The patch this binder covers sits on a DUF4160 domain-containing protein from Cytophagales and mixes greasy and polar ground. A strand contributes a valine and an exposed tryptophan, followed by a loop with a glycine and a histidine. Beside them runs a helical face with lysines, a glutamine, an isoleucine, a leucine and an asparagine, and two leucines at the very end of the chain close off the site.

Target sequence: MPKLAVWGHLVFHLYSYDLSERLHVHISNTKSRKSNPAKIWLDTFDVFEQGDLTAKELKQCQKILQLNKETILSLIEEFEKGNKTKAILL

The binder is a 68-residue helical miniprotein, and its third and fourth helices, with the loop between them, do the touching.

Starting binder sequence: MSPLERRRVAEFERYSPESRRLVERARRSPRLMRRLVFILMQAFVLADDDPDEAFDIARKQAARVLNQ

In silico complex, binder last:
Amino acid sequence: MPKLAVWGHLVFHLYSYDLSERLHVHISNTKSRKSNPAKIWLDTFDVFEQGDLTAKELKQCQKILQLNKETILSLIEEFEKGNKTKAILL
Amino acid sequence: MSPLERRRVAEFERYSPESRRLVERARRSPRLMRRLVFILMQAFVLADDDPDEAFDIARKQAARVLNQ
């Protein structure tokens, strides 16, 4: 699934189990040896899996997603049209 | 640019030698300045308006974004 955004060492990927499914993002820390991503719903910004992120990192991810929602949704729209997209450097 | 944005850029410029260089780089391009202003305003939200934490966040992120 496409990379949506990068903020610091946090990388955000778009995920959906099929095209009609509720969208969420996976967030991983590129400096972590741990591999379990956090998972946050894009419509509510609810965390449904913490993974290996700290509570502070999760709160930052929620704020980042909320602040950049319009840009992220625009990127997703371009991806759904089949256009090439680049991840947002936040 | 709003008065708040101008003030925060000026304060950020004075925060450290690296932040000064980042502001100088952003002045070369209106696009880069818009990126820096966004990074800085976002950093204050992430830092719950603590200026020292916000400027550290902004310095690190602007270095990644503006030095590409």

In the starting model, the binder's Val45 and Leu46 on helix 3 covered the target's Leu67 and Trp7, with Leu46 also reaching Gln60, Lys63 and Ile64. Arg35 and Gln42 made hydrogen bonds to Leu89 and Asn68. Asp48 in the loop and Glu53 on helix 4 paired with Lys63 and Lys56, while Gln61 and Arg64 on helix 4 lay near Trp7, Gly8 and Leu90. Every structure here is a computer prediction, and "stronger" or "weaker" comes from scoring the interfaces in those predictions, not from a binding experiment. Each round changed the best design so far, called the template.

The first round paired two helix 3 mutations, Val45 to Ile and Leu46 to Lys. Together they were predicted to weaken binding, so the template stayed as it was. Val45 had rested on Leu67, and Leu46 on Trp7, Gln60, Lys63 and Ile64; the new model was too uncertain to show what replaced those contacts. A likely problem was the new lysine's positive charge close to the target's own Lys63.

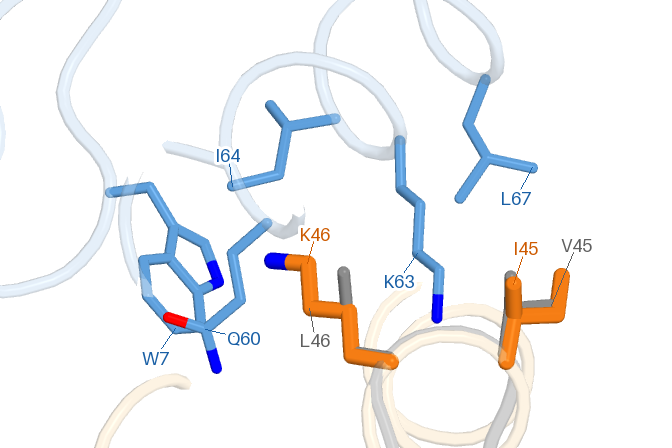
Val45 to Ile and Leu46 to Lys in close-up, with old side chains gray, new ones orange, and the target's Trp7, Gln60, Lys63, Ile64 and Leu67 blue. These views use one predicted model apiece and draw its polar contacts as dashes; some don't hold up in repeat predictions, and the text doesn't count them.

Next came a single mutation, Val45 to Met. It too was predicted to weaken binding, and the template was kept. Valine had sat against Leu67, but the methionine's position could not be read with confidence. Methionine is just as greasy, so the trouble may have been its greater size.

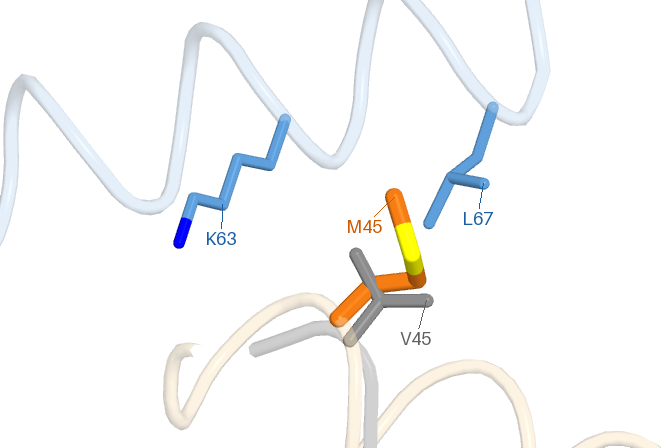
Val45 to Met, shown with the target's Lys63 and Leu67.

The third round combined Arg35 to Ile and Val45 to Met on helix 3 with Gln61 to Arg on helix 4. The prediction was weaker binding, and nothing was carried forward. In the template, Arg35 hydrogen-bonded to the backbone of Leu89, and Gln61 did the same with Gly8 and Leu90 while lying against Trp7. No replacement contacts could be trusted. Isoleucine's side chain cannot hydrogen-bond, which may have contributed, but the three effects cannot be separated.

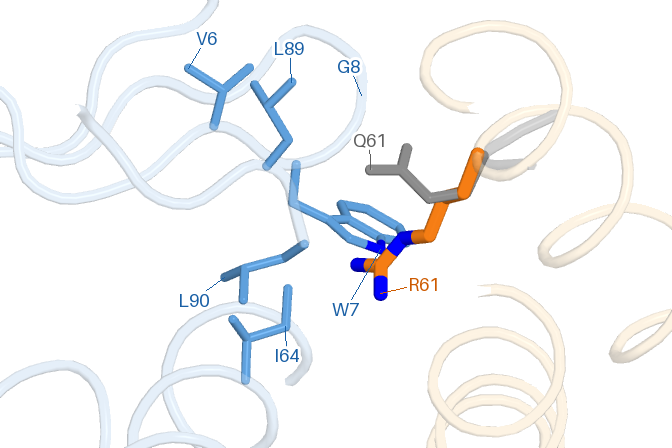
Gln61 to Arg, shown with the target's Val6, Trp7, Gly8, Ile64, Leu89 and Leu90.

Arg64 to Leu, on helix 4, was tried alone. Predicted binding was about the same, so the template did not change. Arginine had rested on Gly8, and leucine did so too. Gln42 and Ile57 gained contact with Trp7 in the model, yet that brought no clear benefit. Perhaps the arginine's charge had been doing little here.

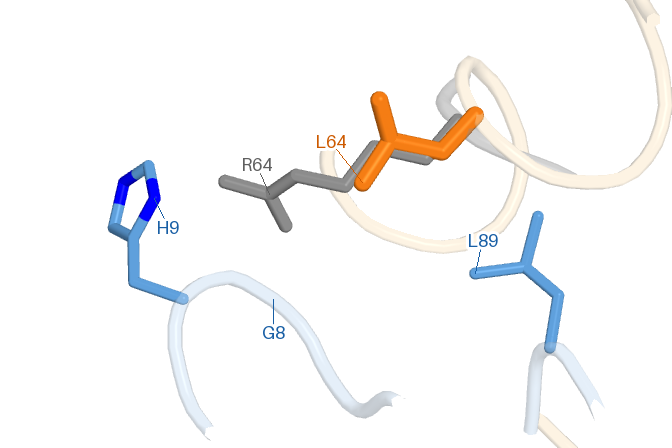
Arg64 to Leu, shown with the target's Gly8, His9 and Leu89.

Round five joined Phe38 to Met and Val45 to Ile, both on helix 3, with Asp48 to Glu in the loop. This set was predicted to weaken binding and was dropped. Phe38 had only grazed Asn68, whereas Val45 covered Leu67 and Asp48 paired with Lys63. The new contacts were unclear. Glutamate keeps aspartate's negative charge, so lost charge cannot be the explanation, and the prediction does not say which mutation mattered.

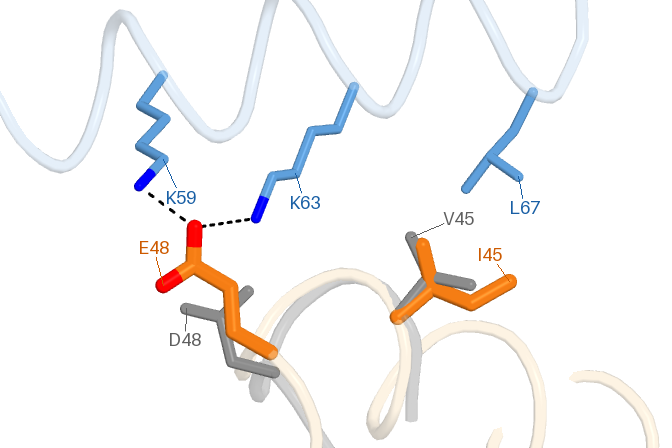
Val45 to Ile and Asp48 to Glu, shown with the target's Lys59, Lys63 and Leu67.

Both acidic partners were altered in the sixth round: Asp48 to Asn and Glu53 to Asp. Weaker binding was predicted, leaving the template in place. Asp48 had formed a salt bridge with Lys63, and Glu53 one with Lys56; neither could be confirmed afterwards. Asparagine is neutral, so it cannot form a salt bridge with a lysine, a plausible part of the loss.

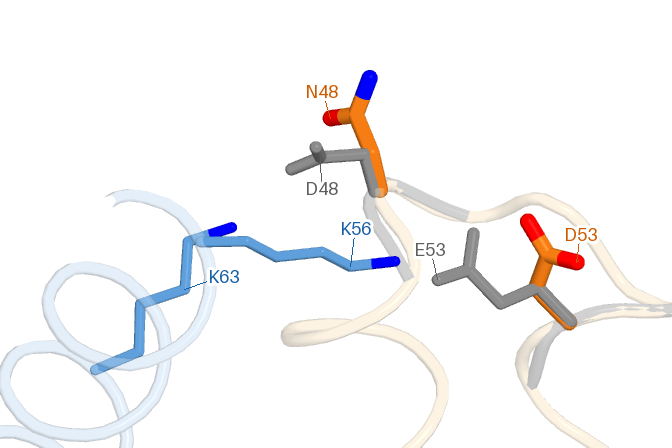
Asp48 to Asn and Glu53 to Asp, shown with the target's Lys56 and Lys63.

Another triple followed: Val45 to Gln, Asp48 to Gln and Gln61 to Met. It was also predicted to weaken binding, and the template stood. The mutations touched the contact with Leu67, the salt bridge to Lys63, and Gln61's hydrogen bonds to the backbone of Gly8 and Leu90. No new pose was clear enough to interpret. One reasonable suspicion is that methionine could not replace glutamine's hydrogen bonds.

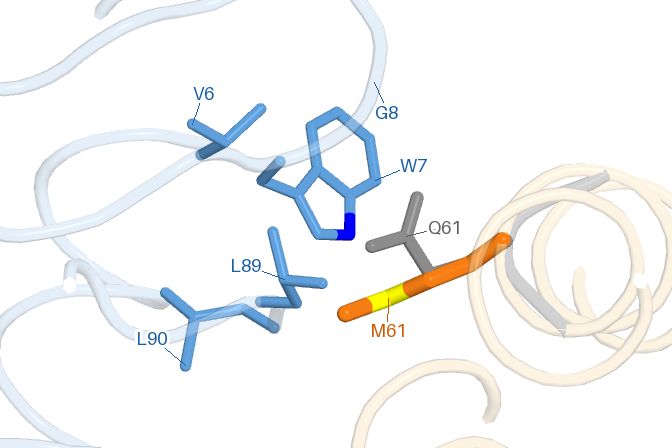
Gln61 to Met, shown with the target's Val6, Trp7, Gly8, Leu89 and Leu90.

Round eight changed Leu46 to Ile on helix 3, and Ile57 to Leu and Lys60 to Glu on helix 4. The trio was predicted to strengthen binding by a large margin and became the new template. Ile46 kept Trp7, Gln60 and Ile64 but let go of Lys63. Leu57 settled against Trp7, which Ile57 had only brushed. Position 60 changed most: the lysine had no steady contact, while Glu60 lay against Gly8 and His9 and hydrogen-bonded to His9. Ile39 and Gln42 also gained contact with Trp7, and Glu53 a hydrogen bond to Gln60, while Gln61 lost its contact with Leu90. Glutamate's polar, acidic group probably suited the histidine, though the three mutations were never separated.

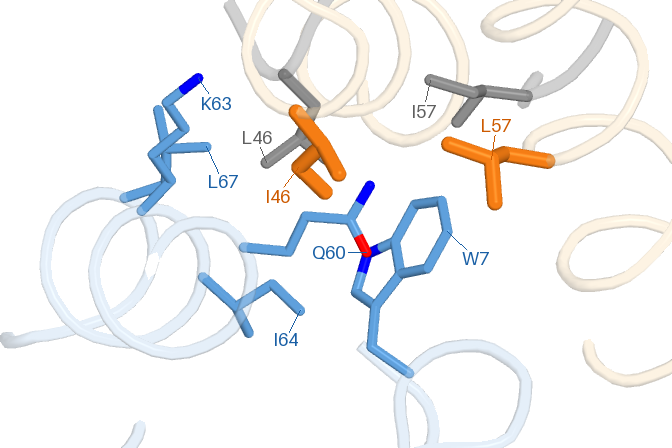
Leu46 to Ile and Ile57 to Leu, shown with the target's Trp7, Gln60, Lys63, Ile64 and Leu67.

On this new template, Phe38 to Val, Asp48 to Arg and Val65 to Thr were made together. Binding was predicted to weaken severely, and the mutations were discarded. Phe38 barely met Asn68, but Asp48 held Lys63 and Val65 on helix 4 lay against Leu89. The resulting contacts were unreadable. Arginine at 48 would set positive charge against a positive lysine, a likely contributor.

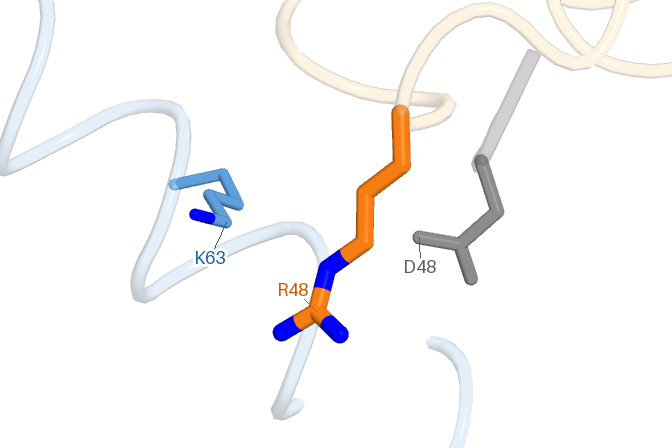
Asp48 to Arg, shown with the target's Lys63.

Round ten brought Gln42 to His, Glu60 to Arg and Arg64 to Asn. A large loss of binding was predicted, so the template remained. His42 still touched Trp7 and Leu67 but lost glutamine's hydrogen bonds to Trp7 and Asn68. Arg60 had no steady contact where Glu60 had engaged Gly8 and His9, and Asn64 only skimmed Gly8, without Arg64's hydrogen bond to its backbone. Leu57 and Val65 came away from Trp7 and Leu89, while Gln61 regained Leu90. The shared thread seems to be lost polar contacts, with no single mutation identifiable as the cause.

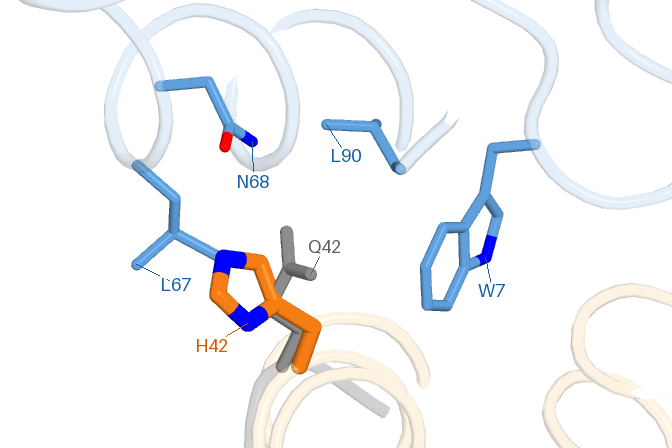
Gln42 to His, shown with the target's Trp7, Leu67, Asn68 and Leu90.

Tyr15 to His, on helix 1, was another single mutation. It was predicted to leave binding about unchanged, and the template was retained. Neither side chain had a steady contact with the target, which fits the flat result.

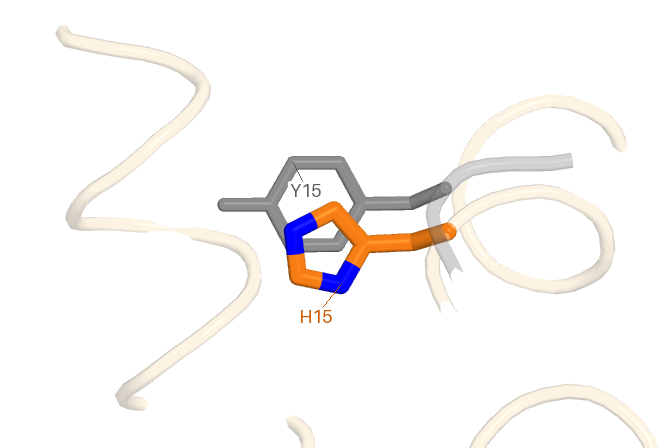
Tyr15 to His on the binder, with no target residue close enough to be drawn.

Phe38 to Ser and Asp56 to Glu were then introduced together, one on each of the two contacting helices. The pair was predicted to strengthen binding and was carried into the template. The contacts do not say why: Phe38 had only brushed Asn68, Ser38 touched nothing steadily, and position 56 had no steady contact before or after. Any benefit may have been indirect, and it cannot be assigned to either mutation.

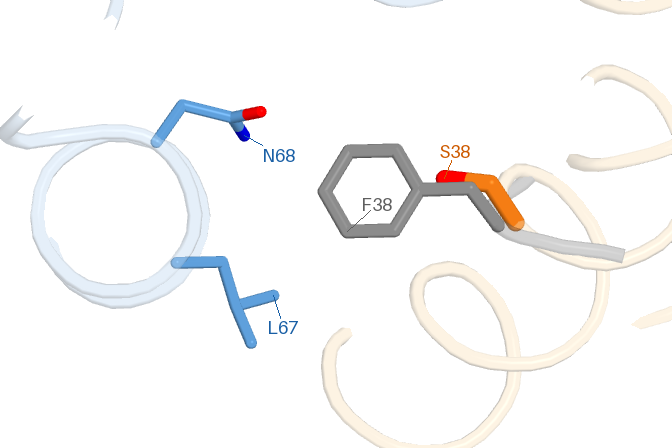
Phe38 to Ser, shown with the target's Leu67 and Asn68.

Two polar helix 3 positions changed in round thirteen, Arg35 to Met and Gln42 to Arg. Binding was predicted to drop sharply, and the template held. Met35 lost the hydrogen bond to Leu89's backbone. Arg42 kept Trp7 and Leu67 and added Leu90, but lost the hydrogen bonds to Trp7 and Asn68. Ile46 gained Lys63 and Leu67, yet hydrogen bonds from Glu60 to His9 and from Arg64 to Gly8 disappeared. Extra packing apparently did not make up for the lost hydrogen bonds.

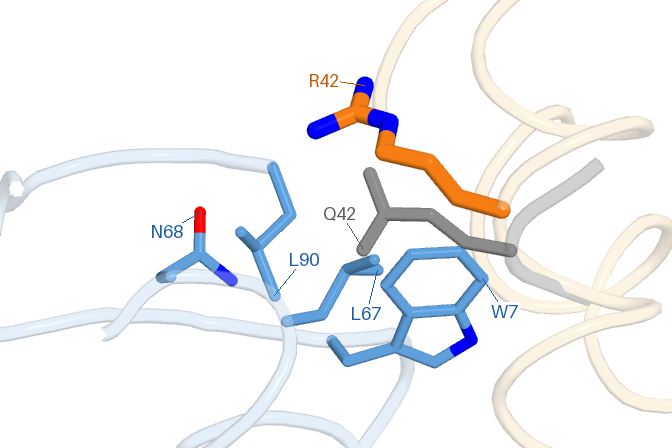
Gln42 to Arg, shown with the target's Trp7, Leu67, Asn68 and Leu90.

Gln42 to Phe was next, together with Ala58 to Gly on helix 4. This was predicted to weaken binding greatly and went no further. Phe42 covered more greasy surface, touching Trp7, Ile64, Leu67 and Leu90, but it could not make glutamine's side-chain hydrogen bonds. Ala58's faint touch on Trp7 vanished, as did Leu57's firmer one and Arg35's bond to Leu89. Phenylalanine's bulk may have disturbed its surroundings, although the glycine could also have played a part.

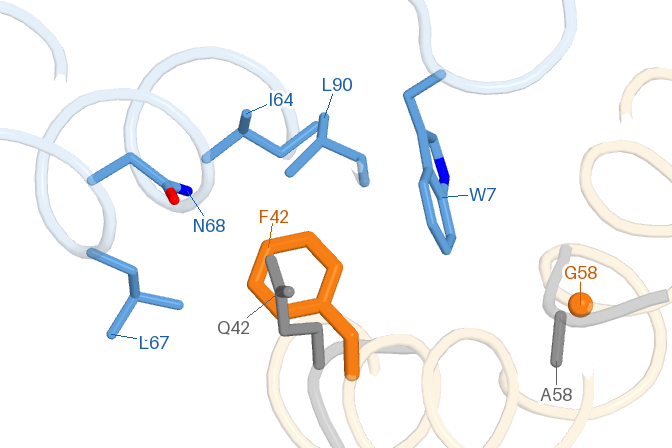
Gln42 to Phe and Ala58 to Gly, shown with the target's Trp7, Ile64, Leu67, Asn68 and Leu90.

Ile39 to Ala was tested by itself. It was predicted to weaken binding, so isoleucine stayed in the template. Ile39 had rested firmly on Trp7; the alanine scarcely reached it, and Arg35's hydrogen bond to Leu89 was lost as well. The smaller side chain probably left part of the tryptophan uncovered.

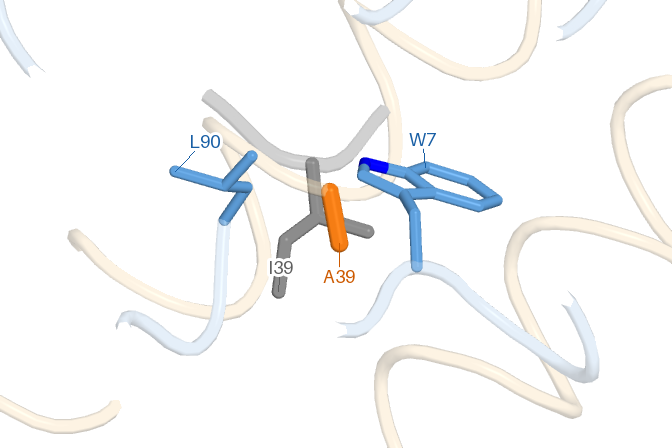
Ile39 to Ala, shown with the target's Trp7 and Leu90.

Arg64 to Leu came back, now on the improved template. This time it was predicted to strengthen binding, and it was carried forward. Arg64 had hydrogen-bonded to Gly8's backbone and lain against Leu89, whereas Leu64 simply rested on Gly8. Glu60 gained a hydrogen bond to His9's backbone, and Val45's backbone lost one to Lys63. Leucine may suit this spot because it has no charge to bury, but the contacts do not clearly explain why the same mutation was neutral earlier.

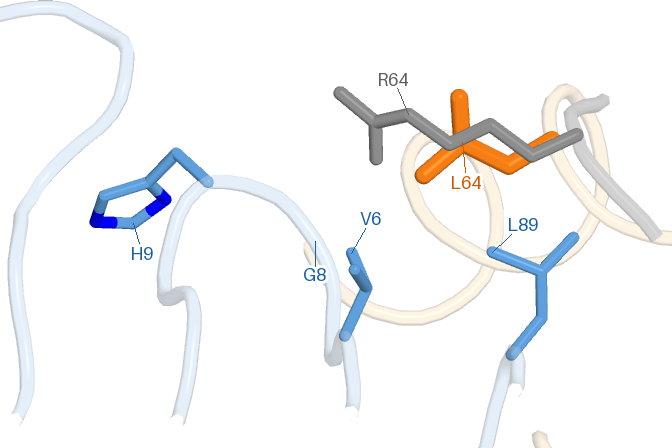
Arg64 to Leu on the later template, shown with the target's Val6, Gly8, His9 and Leu89.

Round seventeen put Arg35 to Gln alongside Leu64 to Phe. A severe loss was predicted, and the template was left alone. Gln35 had no steady contact in place of arginine's hydrogen bond to Leu89, and Phe64 moved from Gly8 to Leu89. Glutamine is shorter than arginine and may not have reached, but the phenylalanine could be equally to blame.

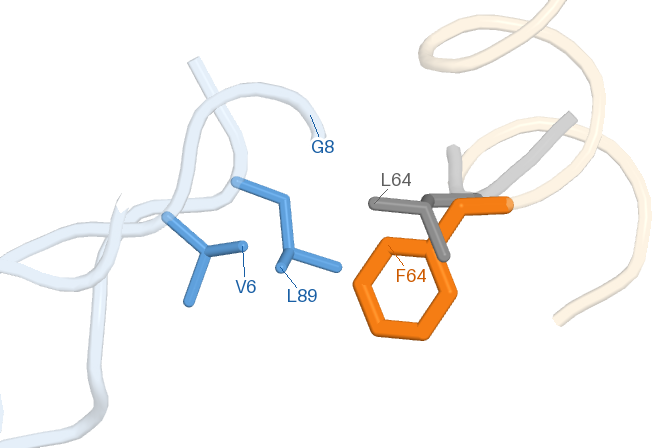
Leu64 to Phe, shown with the target's Val6, Gly8 and Leu89.

Ile39 to Val, Gln42 to Leu and Glu60 to Ser formed the next set. Predicted binding fell steeply, and none was kept. The template residues had covered Trp7, hydrogen-bonded to Trp7 and Asn68, and held His9, respectively. No reliable new contacts emerged. Leucine's inability to hydrogen-bond is one likely factor among three changes.

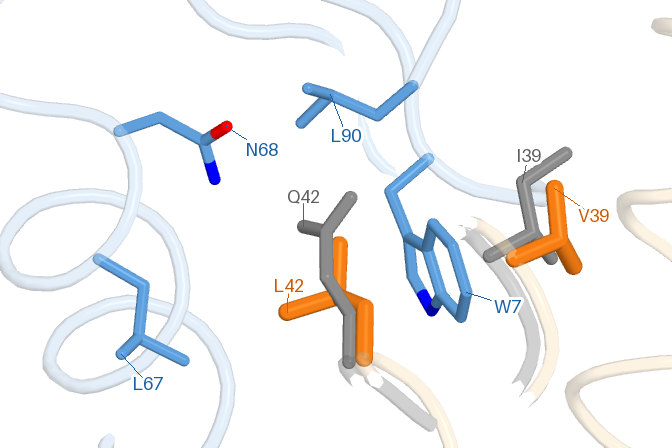
Ile39 to Val and Gln42 to Leu, shown with the target's Trp7, Leu67, Asn68 and Leu90.

Round nineteen made Gln42 to Lys, Ile46 to Glu and Ala58 to Arg. It was predicted to weaken binding by a large amount, so the template survived once more. Ile46 had covered Trp7, Gln60 and Ile64, and the model gave no dependable picture of the substitutes. A charged glutamate was probably a poor match for that largely greasy contact, though its two companions may have added to the damage.

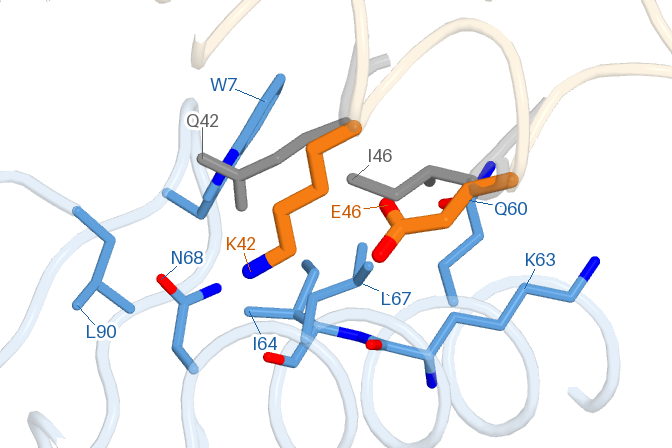
Gln42 to Lys and Ile46 to Glu, shown with the target's Trp7, Gln60, Lys63, Ile64, Leu67, Asn68 and Leu90.

The best design was therefore the template from the second Arg64 to Leu round. It differed from the start by Phe38 to Ser, Leu46 to Ile, Asp56 to Glu, Ile57 to Leu, Lys60 to Glu and Arg64 to Leu, and its predicted binding was far stronger.

Best binder sequence: MSPLERRRVAEFERYSPESRRLVERARRSPRLMRRLVSILMQAFVIADDDPDEAFELAREQAALVLNQ

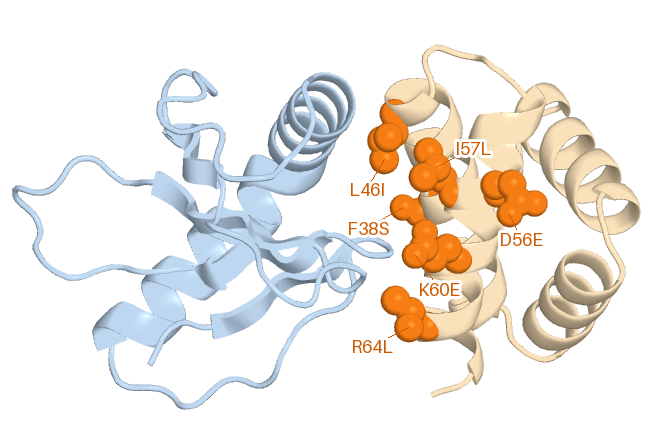
The whole final complex, target pale blue and binder pale orange, with the side chains that differ from the start as orange spheres.

What this target wants, as far as the predictions go, is a greasy center with well-placed polar contacts around it. Trp7 is the hub. The predictions favor isoleucine at 39, where alanine alone was worse, and they are compatible with isoleucine at 46 and leucine at 57, which arrived in a successful trio. At 45, against Leu67, valine looks best: methionine alone was worse, and isoleucine and glutamine appeared only in losing sets.

Around that center, Gln42 deserves caution. Histidine, arginine, phenylalanine, leucine and lysine all sat in sharply worse combinations, so a side chain that both packs and hydrogen-bonds seems to be needed, though no replacement was tested alone. Arg35 and Gln61, which reach the backbone of the target's end, are also safer kept, with the same doubt. Acidic residues suit the lysines, with Asp48 facing Lys63 and Glu53 facing Lys56, and Glu60 appears well matched to His9. Leucine at 64 was favored in the later template but neutral in the first, so its value depends on its neighbors. Val65 against Leu89 is best left alone, on thinner evidence.

The things to avoid are positive charge beside the target's lysines, charge in the greasy center, and larger side chains at 45. It also seems unwise to trade hydrogen bonds for extra packing at 42. Serine at 38 and glutamate at 56 came with a predicted gain that the contacts leave unexplained, so they are better treated as useful observations than as rules.